# Mutating a nanobody against a cyclophilin-like protein

The target is a cyclophilin-like domain-containing protein from Pasteurellaceae, and the sequence used may be just one domain of it.

Target sequence: MRKTGLLSLLLSIFMLPNAAAENTVKYRGNTMNITIGQSTFSTELADTKAAQELTALLPLTLEMQDHLSNEKFAELPKDLSRNDQAVGRIEAGDIMLWGGNTLVVFYESFQSSYRYTKLGKIKNTAQLKNAVGAGKVTMTFSP

Starting nanobody: QVQLQESGGGLVQPGGSLRLSCAASGTTFPLAAMGWYRQAPGKERELVASIDIYPKAKYAESVEGRFTISRDNVKNTLYLQMNSLKPEDTAMYYCRDDERDSWGQGTQVTVSS

In silico complex, binder last:
């Protein structure tokens, strides 16, 4: 008995990515707050499975380490579902997942060749760099 | 599209040291997740060490304290410094770009008394 052509037509979905230049991840307006010292930053969560899984861990207080004066990072208490995409340009306020369990909050904008799973973005970044400071910083992530 | 080439393997006595290199080409050698894997005859391939962009390093329990993974982003090269080598470290060693699922061809390490 021959295989159905429906599986071959489902593989034509892979042809759609060849026509589309990038994956699209929407921000759906669900929110999370990040508290850093006396400052609270509102965020918009990404429409990714990882972002949904992150909300199930909240509230979460993390000691964030600095990387290259561009971003703060910490390990999450569990791995989240990866859907890594090339992002091209990082913007200050972007919140990303690296390697399944590394939460990253960017406070600078730059071009990146790395792949991340999007978690969210900070809506208003005007005070973000001042709030995070140099070195380690404690961030509280809350609903 | 990443191309990986291992080198630095060879024959060494127990207690000796080797440094493996993995040259990456075909893209900017990005600060991506990279790893060293090994496979001995008749055994399954296993993770030896991995390193990410932050750079967080992880090691198999059997090599921790003896092996050190590192990277040089200027030379686009991943390293594995292997100290205090034991006969059980004998294997084909592979470099892998964990993000792109790309493998090198391997370099043989043989530790014999």
């Amino acid at each position: 008995m021959r295989k159905t052509g429906l599986l071959s037509l489902l593989l034509s979905i892979f042809m759609l990515p060849n026509a589309a230049a990038e994956n699209t991840v929407k921000y759906r307006g669900n929110t999370m707050n990040i508290t850093i010292g006396q400052s609270t930053f509102s965020t918009e969560l990404a429409d990714t499975k990882a972002a949904q899984e992150l909300t199930a861990l909240l509230p979460l207080t993390l000691e964030m380490q600095d990387h290259l004066s561009n971003e703060k990072f910490a390990e999450l208490p569990k791995d989240l579902s990866r859907n890594d995409q090339a992002v091209g340009r990082i913007e200050a306020g972007d919140i990303m997942l690296w390697g399944g369990n590394t939460l990253v909050v960017f406070y600078e904008s730059f071009q990146s060749s790395y792949r991340y799973t999007k978690l969210g973005k900070i809506k208003n970044t005007a005070q973000l760099k001042n709030a995070v400071g140099a070195g380690k910083v404690t961030m509280t992530f809350s609903p | 599209q990443v191309q990986l080439q291992e080198s630095g393997g060879g024959l060494v006595q127990p207690g000796g040291s080797l440094r493996l290199s993995c040259a990456a080409s075909g893209t900017t050698f990005p600060l991506a997740a990279m790893g060293w894997y090994r496979q001995a005859p008749g055994k399954e391939r296993e993770l030896v060490a991995s390193i990410d962009i932050y750079p967080k390093a992880k090691y198999a329990e059997s090599v921790e304290g003896r092996f050190t993974i590192s990277r040089d982003n200027v030379k686009n090269t991943l390293y594995l410094q292997m100290n205090s080598l034991k006969p059980e470290d004998t294997a084909m060693y592979y470099c892998r770009d964990d993000e792109r699922d790309s493998w090198g061809q391997g370099t043989q390490v043989t530790v014999s008394s």

Numbering runs sequentially along each chain, without an antibody scheme. The site combines strand residues, including the target's His67, Glu71, Phe73, Trp98, Thr102 and Val104, with loop residues such as Leu68, Ser113, Tyr114 and Tyr116. The nanobody initially meets it through two binding loops, CDR1 and CDR2.

Every structure and binding effect described here is predicted by computation, not measured. Each design mutates the best nanobody so far, called the reference, and replaces it only if predicted to bind better.

## Y54E and E99W

For the Y54E and E99W variant, the interface is predicted to bind far worse. In the reference, CDR2's Tyr54 packs against the target's His67, Glu71, Phe73, Trp98, Thr102 and Val104, and hydrogen-bonds to Glu71 and Tyr116. CDR3's Glu99 only grazes target Trp98. The variant has no reliable placement. Glutamate would remove the ring and put negative charge near Glu71, though E99W may also contribute.

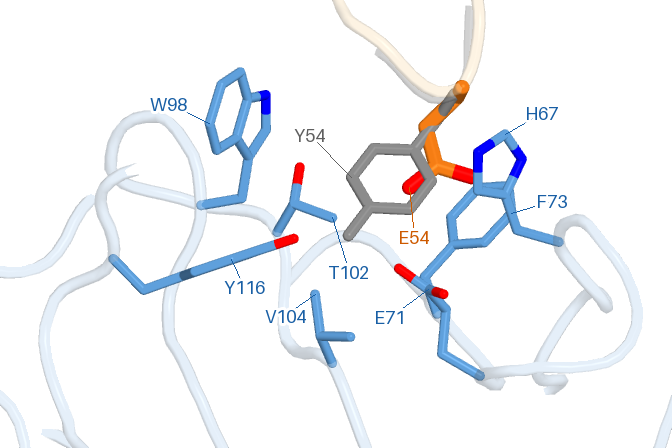
Y54E is overlaid on the reference pose near target His67, Glu71, Phe73 and Trp98, with the old side chain gray, the new one orange and target residues blue. Here and below, any dashes link polar atoms that lie close in one sampled model; the text follows the consensus of the predictions, so the two can differ.

## A32K and Y54F

Together, A32K and Y54F are predicted to weaken binding greatly. CDR1's Ala32 lightly touches target Trp98 and Tyr114, where a long, charged lysine may fit poorly. Phenylalanine keeps the ring at 54 but lacks the hydroxyl for hydrogen bonding. The binding geometry becomes uncertain, and either mutation could be responsible.

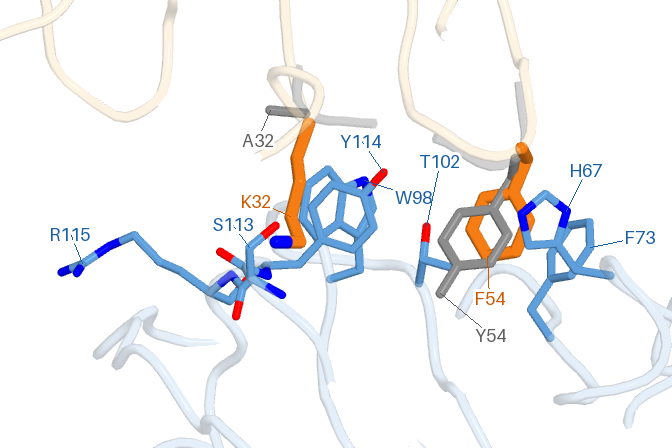
A32K and Y54F are overlaid on the reference pose near target His67, Phe73, Trp98 and Tyr114.

## A33K and D52F

Introducing A33K and D52F is expected to lower binding sharply. CDR2's Asp52 packs against target Trp98 and hydrogen-bonds to it, while CDR1's Ala33 just brushes it. No dependable pose emerges. Phenylalanine cannot replace that hydrogen bond, and both new side chains could crowd the tryptophan.

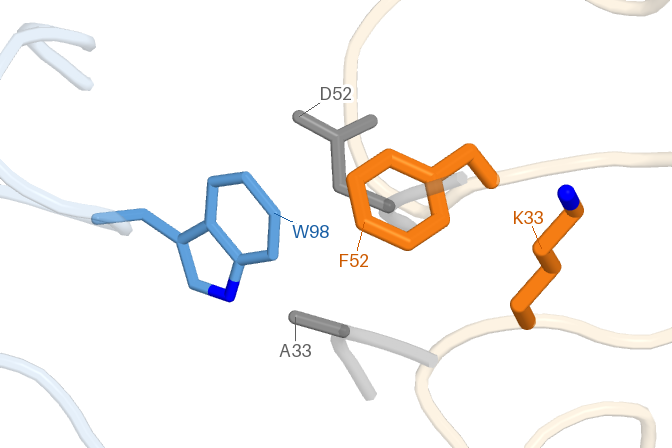
A33K and D52F are shown beside target Trp98.

## A32I and D52F

The predicted call for A32I with D52F is a large loss. Isoleucine adds branched bulk near target Trp98 and Tyr114, while position 52 again loses its carboxylate. The complex is again unresolved. The recurrence casts suspicion on D52F without isolating it.

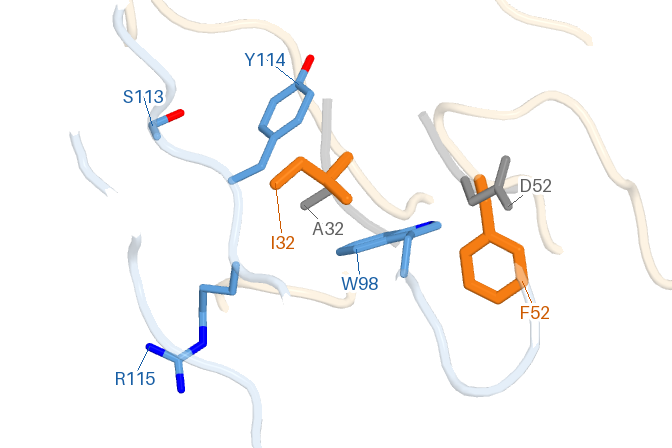
A32I and D52F are shown near target Trp98, Ser113, Tyr114 and Arg115.

## P30I and I53T

The P30I and I53T variant is predicted to bind worse. The binder's Pro30 rests on target Tyr114. Its Ile53 packs against Trp98 and Tyr114, with a backbone hydrogen bond to His67. The new contacts cannot be trusted, but a less constrained CDR1 or a smaller, more polar residue against those rings could explain the loss.

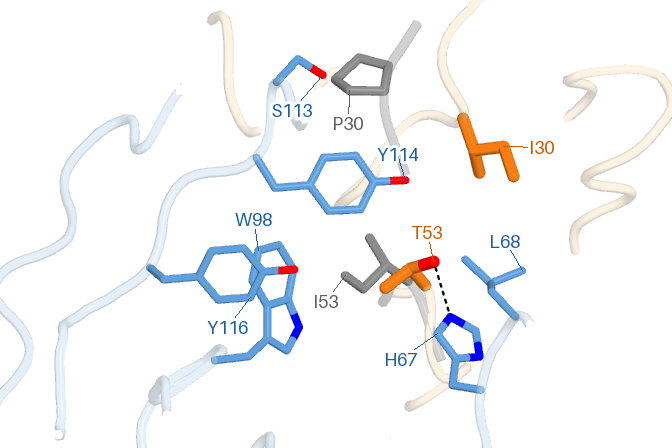
P30I and I53T are shown near target His67, Leu68, Trp98 and Tyr114.

## D52L

D52L weakens predicted binding and leaves the pose uncertain. This single mutation is informative because leucine resembles aspartate in shape but has no charge or side-chain hydrogen-bond acceptor. The inference is that nonpolar packing cannot substitute for the bond to target Trp98, whose ring carries an NH donor.

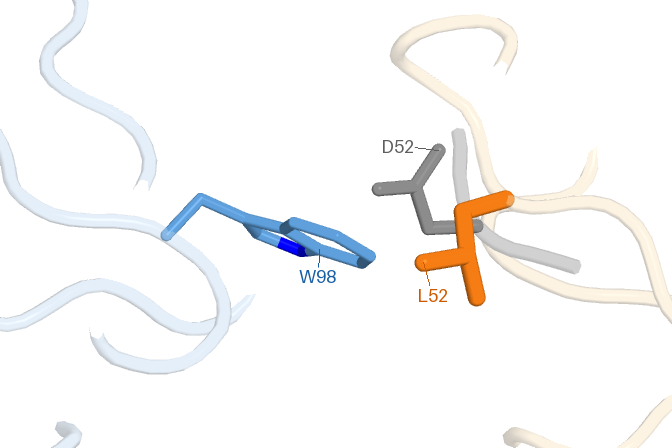
D52L is shown beside target Trp98.

## L31V and D52L

Introducing L31V with D52L is expected to lower binding greatly, and no convincing pose results. CDR1's Leu31 hydrogen-bonds to target Tyr114 through its backbone. The drop exceeds that of D52L alone, suggesting an added cost from valine, whose branching next to the backbone may alter the loop.

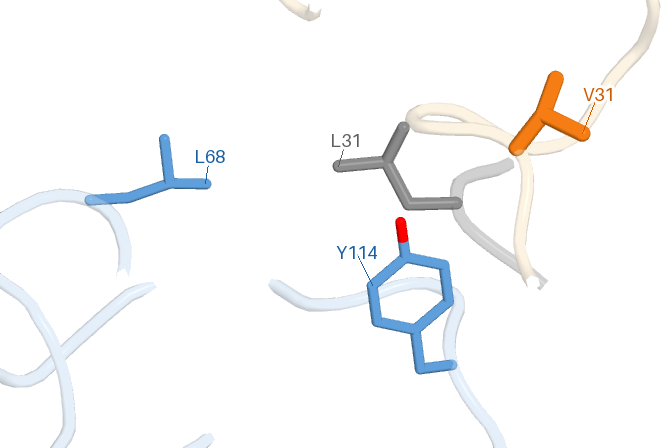
L31V is shown near target Leu68 and Tyr114.

## A32W and E99Q

The computed call for A32W with E99Q is a loss. Both original residues touch target Trp98 only lightly, and Ala32 also skims Tyr114. Tryptophan adds considerable bulk, while glutamine removes a charge. Crowding is plausible, but the variant's position is too uncertain to tell.

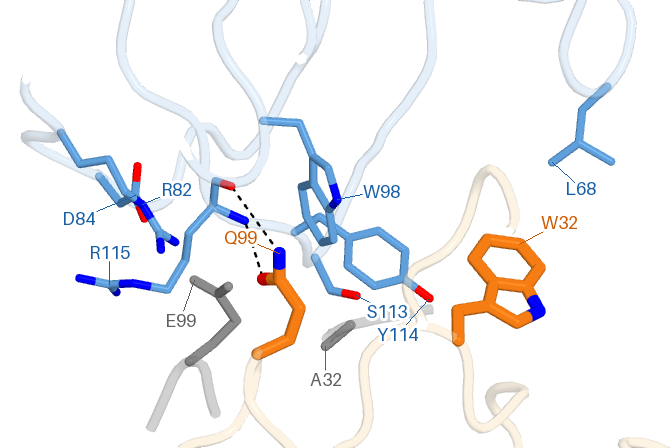
A32W and E99Q are shown with target residues including Arg82, Asp84, Trp98 and Tyr114.

## I53Y and Y54N

For the I53Y and Y54N variant, the modelled interface binds far worse and has no well-defined arrangement. Tyrosine enlarges the side chain lying against target Trp98 and Tyr114, while asparagine probably cannot span the surface Tyr54 covers. Having a tyrosine one position earlier does not appear to compensate.

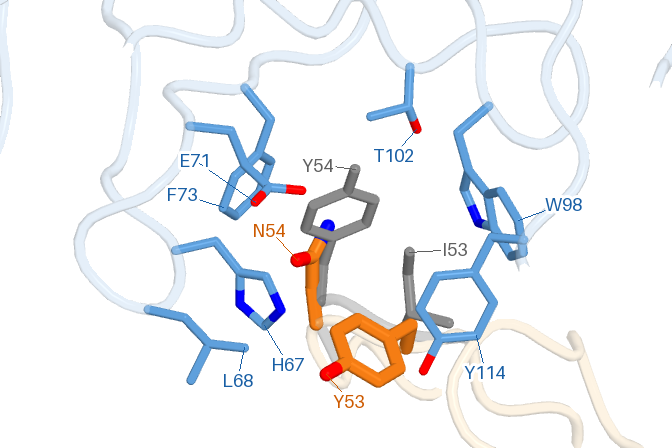
I53Y and Y54N are overlaid on the reference pose near target His67, Glu71, Phe73, Trp98 and Tyr114.

## L31P

L31P greatly improves predicted binding. Position 31 gives up its backbone hydrogen bond to target Tyr114 and keeps no persistent contact. However, the binder's Pro30 gains a backbone hydrogen bond to Tyr114, and Ala32 now packs against Trp98. Proline restricts backbone rotation, so it may hold CDR1 in a shape that presents its neighbours better. This design becomes the reference.

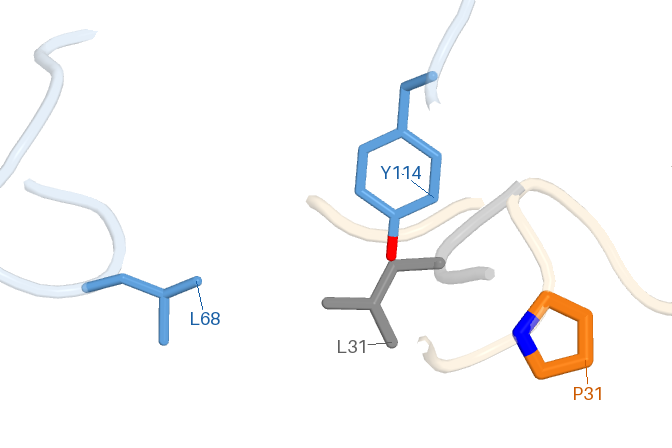
L31P is shown near target Leu68 and Tyr114.

## F29Y and A32G

Introducing F29Y and A32G is expected to leave binding about the same. In CDR1, Phe29 packs on target Ser113, and tyrosine reaches Tyr114 too. Glycine reduces Ala32's packing on Trp98 and Tyr114 to a light touch, while the binder's Lys56 picks up a hydrogen bond to target Thr102. These effects may cancel, and neither mutation is kept.

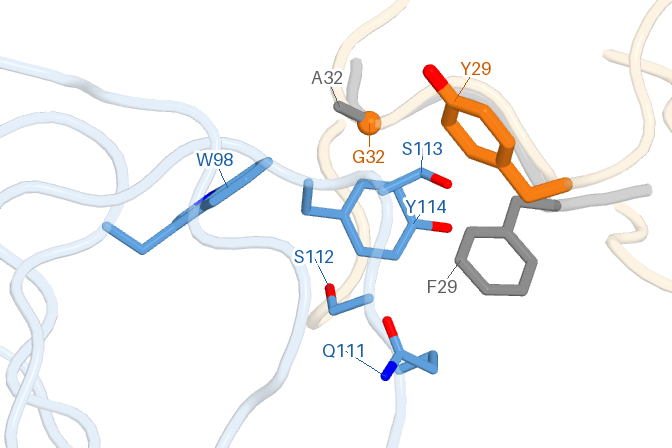
F29Y and A32G are shown near target Trp98, Ser113 and Tyr114.

## D52E

The predicted call for D52E is essentially no change. Glutamate retains the hydrogen bond to target Trp98 but loses the packing against it. Nearby, the binder's Tyr54 gains packing on target Thr102 and Tyr116, and its Pro55 on Phe73. The carboxylate seems to matter more than its exact reach. The reference keeps Asp52.

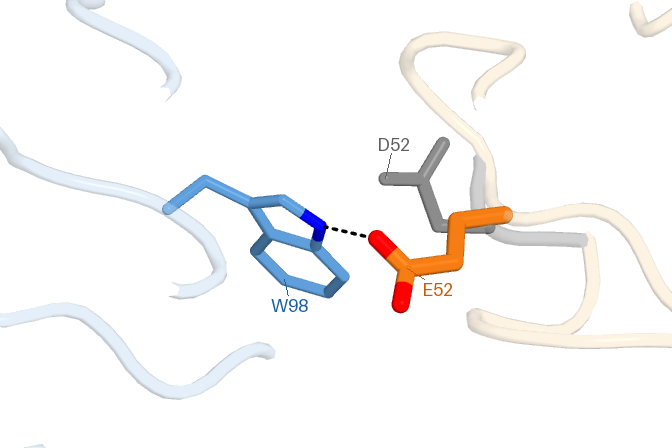
D52E is shown beside target Trp98.

## F29Y and D52I

The F29Y and D52I variant is predicted to bind far worse, with no credible pose. Position 29, beside target Ser113, accepted tyrosine alongside A32G. Isoleucine at 52 is therefore the likelier cause, since its side chain, like leucine's, cannot hydrogen-bond to target Trp98.

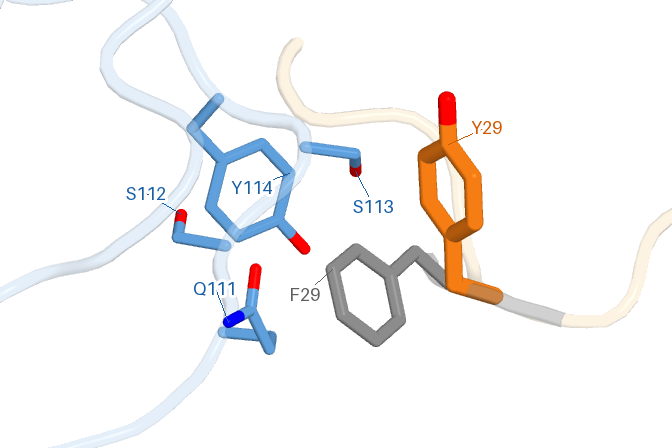
F29Y is overlaid on the reference pose near target Gln111, Ser112, Ser113 and Tyr114.

## P55G and D98E

Together, P55G and D98E improve predicted binding. Neither binder position, 55 in CDR2 or 98 in CDR3, contacts the target consistently before or after. The binder's Tyr54 gains packing on target Thr102, perhaps because glycine loosens its loop, but the contacts explain little and neither mutation can be credited alone. Both enter the reference.

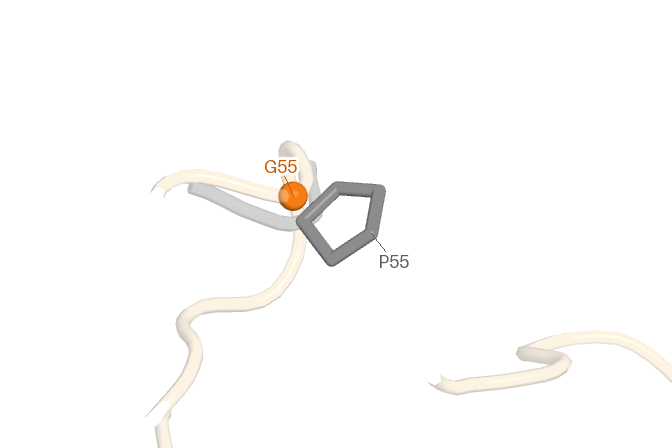
P55G is shown with no target residue close enough to draw.

## P30L and Y54E

Introducing P30L and Y54E is expected to lower binding sharply, leaving the nanobody's placement unclear. Leucine frees the backbone at 30, which hydrogen-bonds to target Tyr114. Glutamate again removes Tyr54's ring and brings a like charge toward target Glu71. Both loops may be disturbed.

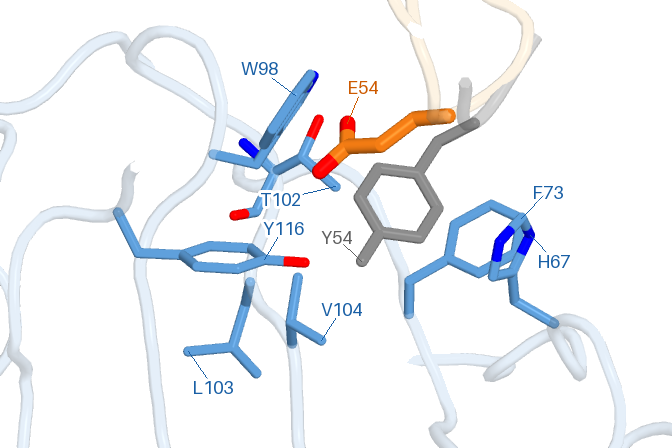
Y54E is overlaid on the reference pose near target His67, Phe73, Trp98 and Val104.

## T28S and Y54W

The computed call for T28S with Y54W is a large loss, without a trustworthy pose. CDR1's Thr28 has no lasting target contact, so Y54W is the stronger suspect. Tryptophan is aromatic, but its larger ring system probably cannot reproduce tyrosine's fit and hydrogen bonds to target Glu71 and Tyr116.

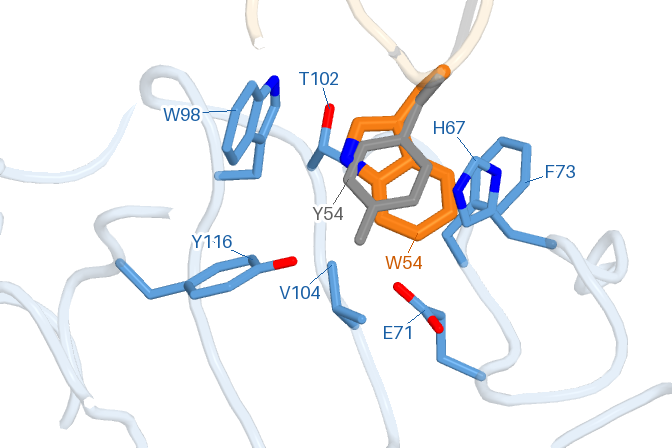
Y54W is overlaid on the reference pose near target His67, Glu71, Phe73, Trp98 and Tyr116.

## F29E and I53L

For the F29E and I53L variant, the interface is predicted to bind better. In the current reference, Phe29 packs along target Gln111, Ser112, Ser113 and Tyr114. Glutamate keeps the last two contacts and hydrogen-bonds to Ser113's side chain and backbone, which suits this polar loop. Leu53 retains isoleucine's packing on target Trp98 and Tyr114 and adds His67. The binder's framework Asn73 gains a hydrogen bond to His67, while Asp52 loses its packing on Trp98. The two mutations' contributions cannot be separated, and both are kept.

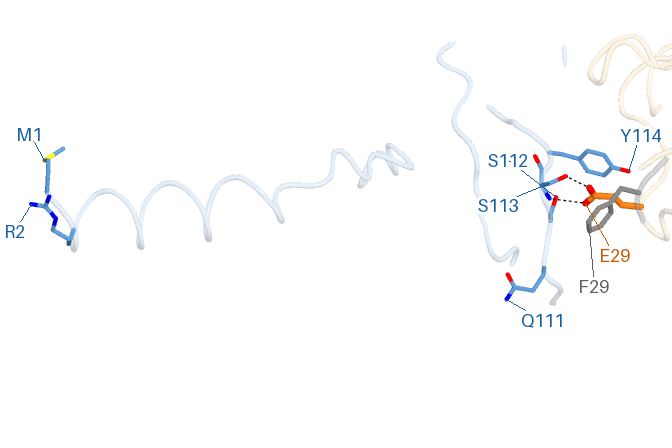
F29E is shown near target Gln111, Ser112, Ser113 and Tyr114.

## What the predictions favor

The best design carries F29E, L31P, I53L, P55G and D98E. It has a confidently modelled interface and is predicted to bind far better than the starting nanobody.

Final nanobody: QVQLQESGGGLVQPGGSLRLSCAASGTTEPPAAMGWYRQAPGKERELVASIDLYGKAKYAESVEGRFTISRDNVKNTLYLQMNSLKPEDTAMYYCRDEERDSWGQGTQVTVSS

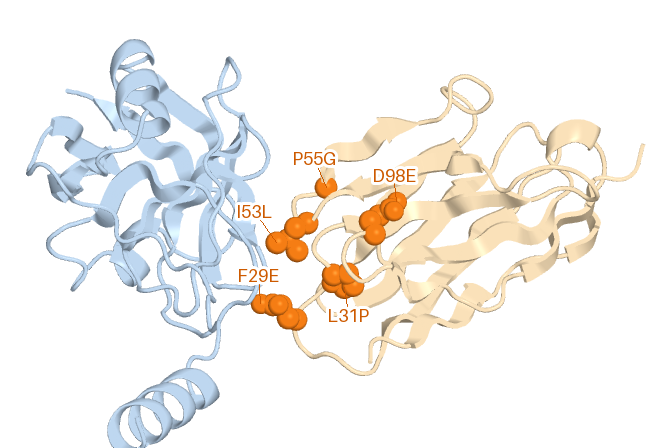
The whole final complex shows the target in pale blue, the binder in pale orange and side chains differing from the start as orange spheres.

In CDR2, the predictions favor tyrosine at 54, covering the target's strands and hydrogen-bonding to Glu71 and Tyr116. Every design replacing it fares far worse, although each carries a second mutation. Position 52 favors aspartate or glutamate to bond with target Trp98, and position 53 suits leucine or isoleucine against Trp98 and Tyr114. The binder's Lys56 and Asn73 add hydrogen bonds to target Asn101 and His67, respectively.

In CDR1, proline at 31 gives the clearest single gain, apparently by positioning Pro30 and Ala32 against target Tyr114 and Trp98. Glutamate at 29 fits the loop around target Ser113. The predictions argue against hydrophobic replacements at 52 and, less directly, against bulk at 32 or 33 and replacing Pro30 or Tyr54.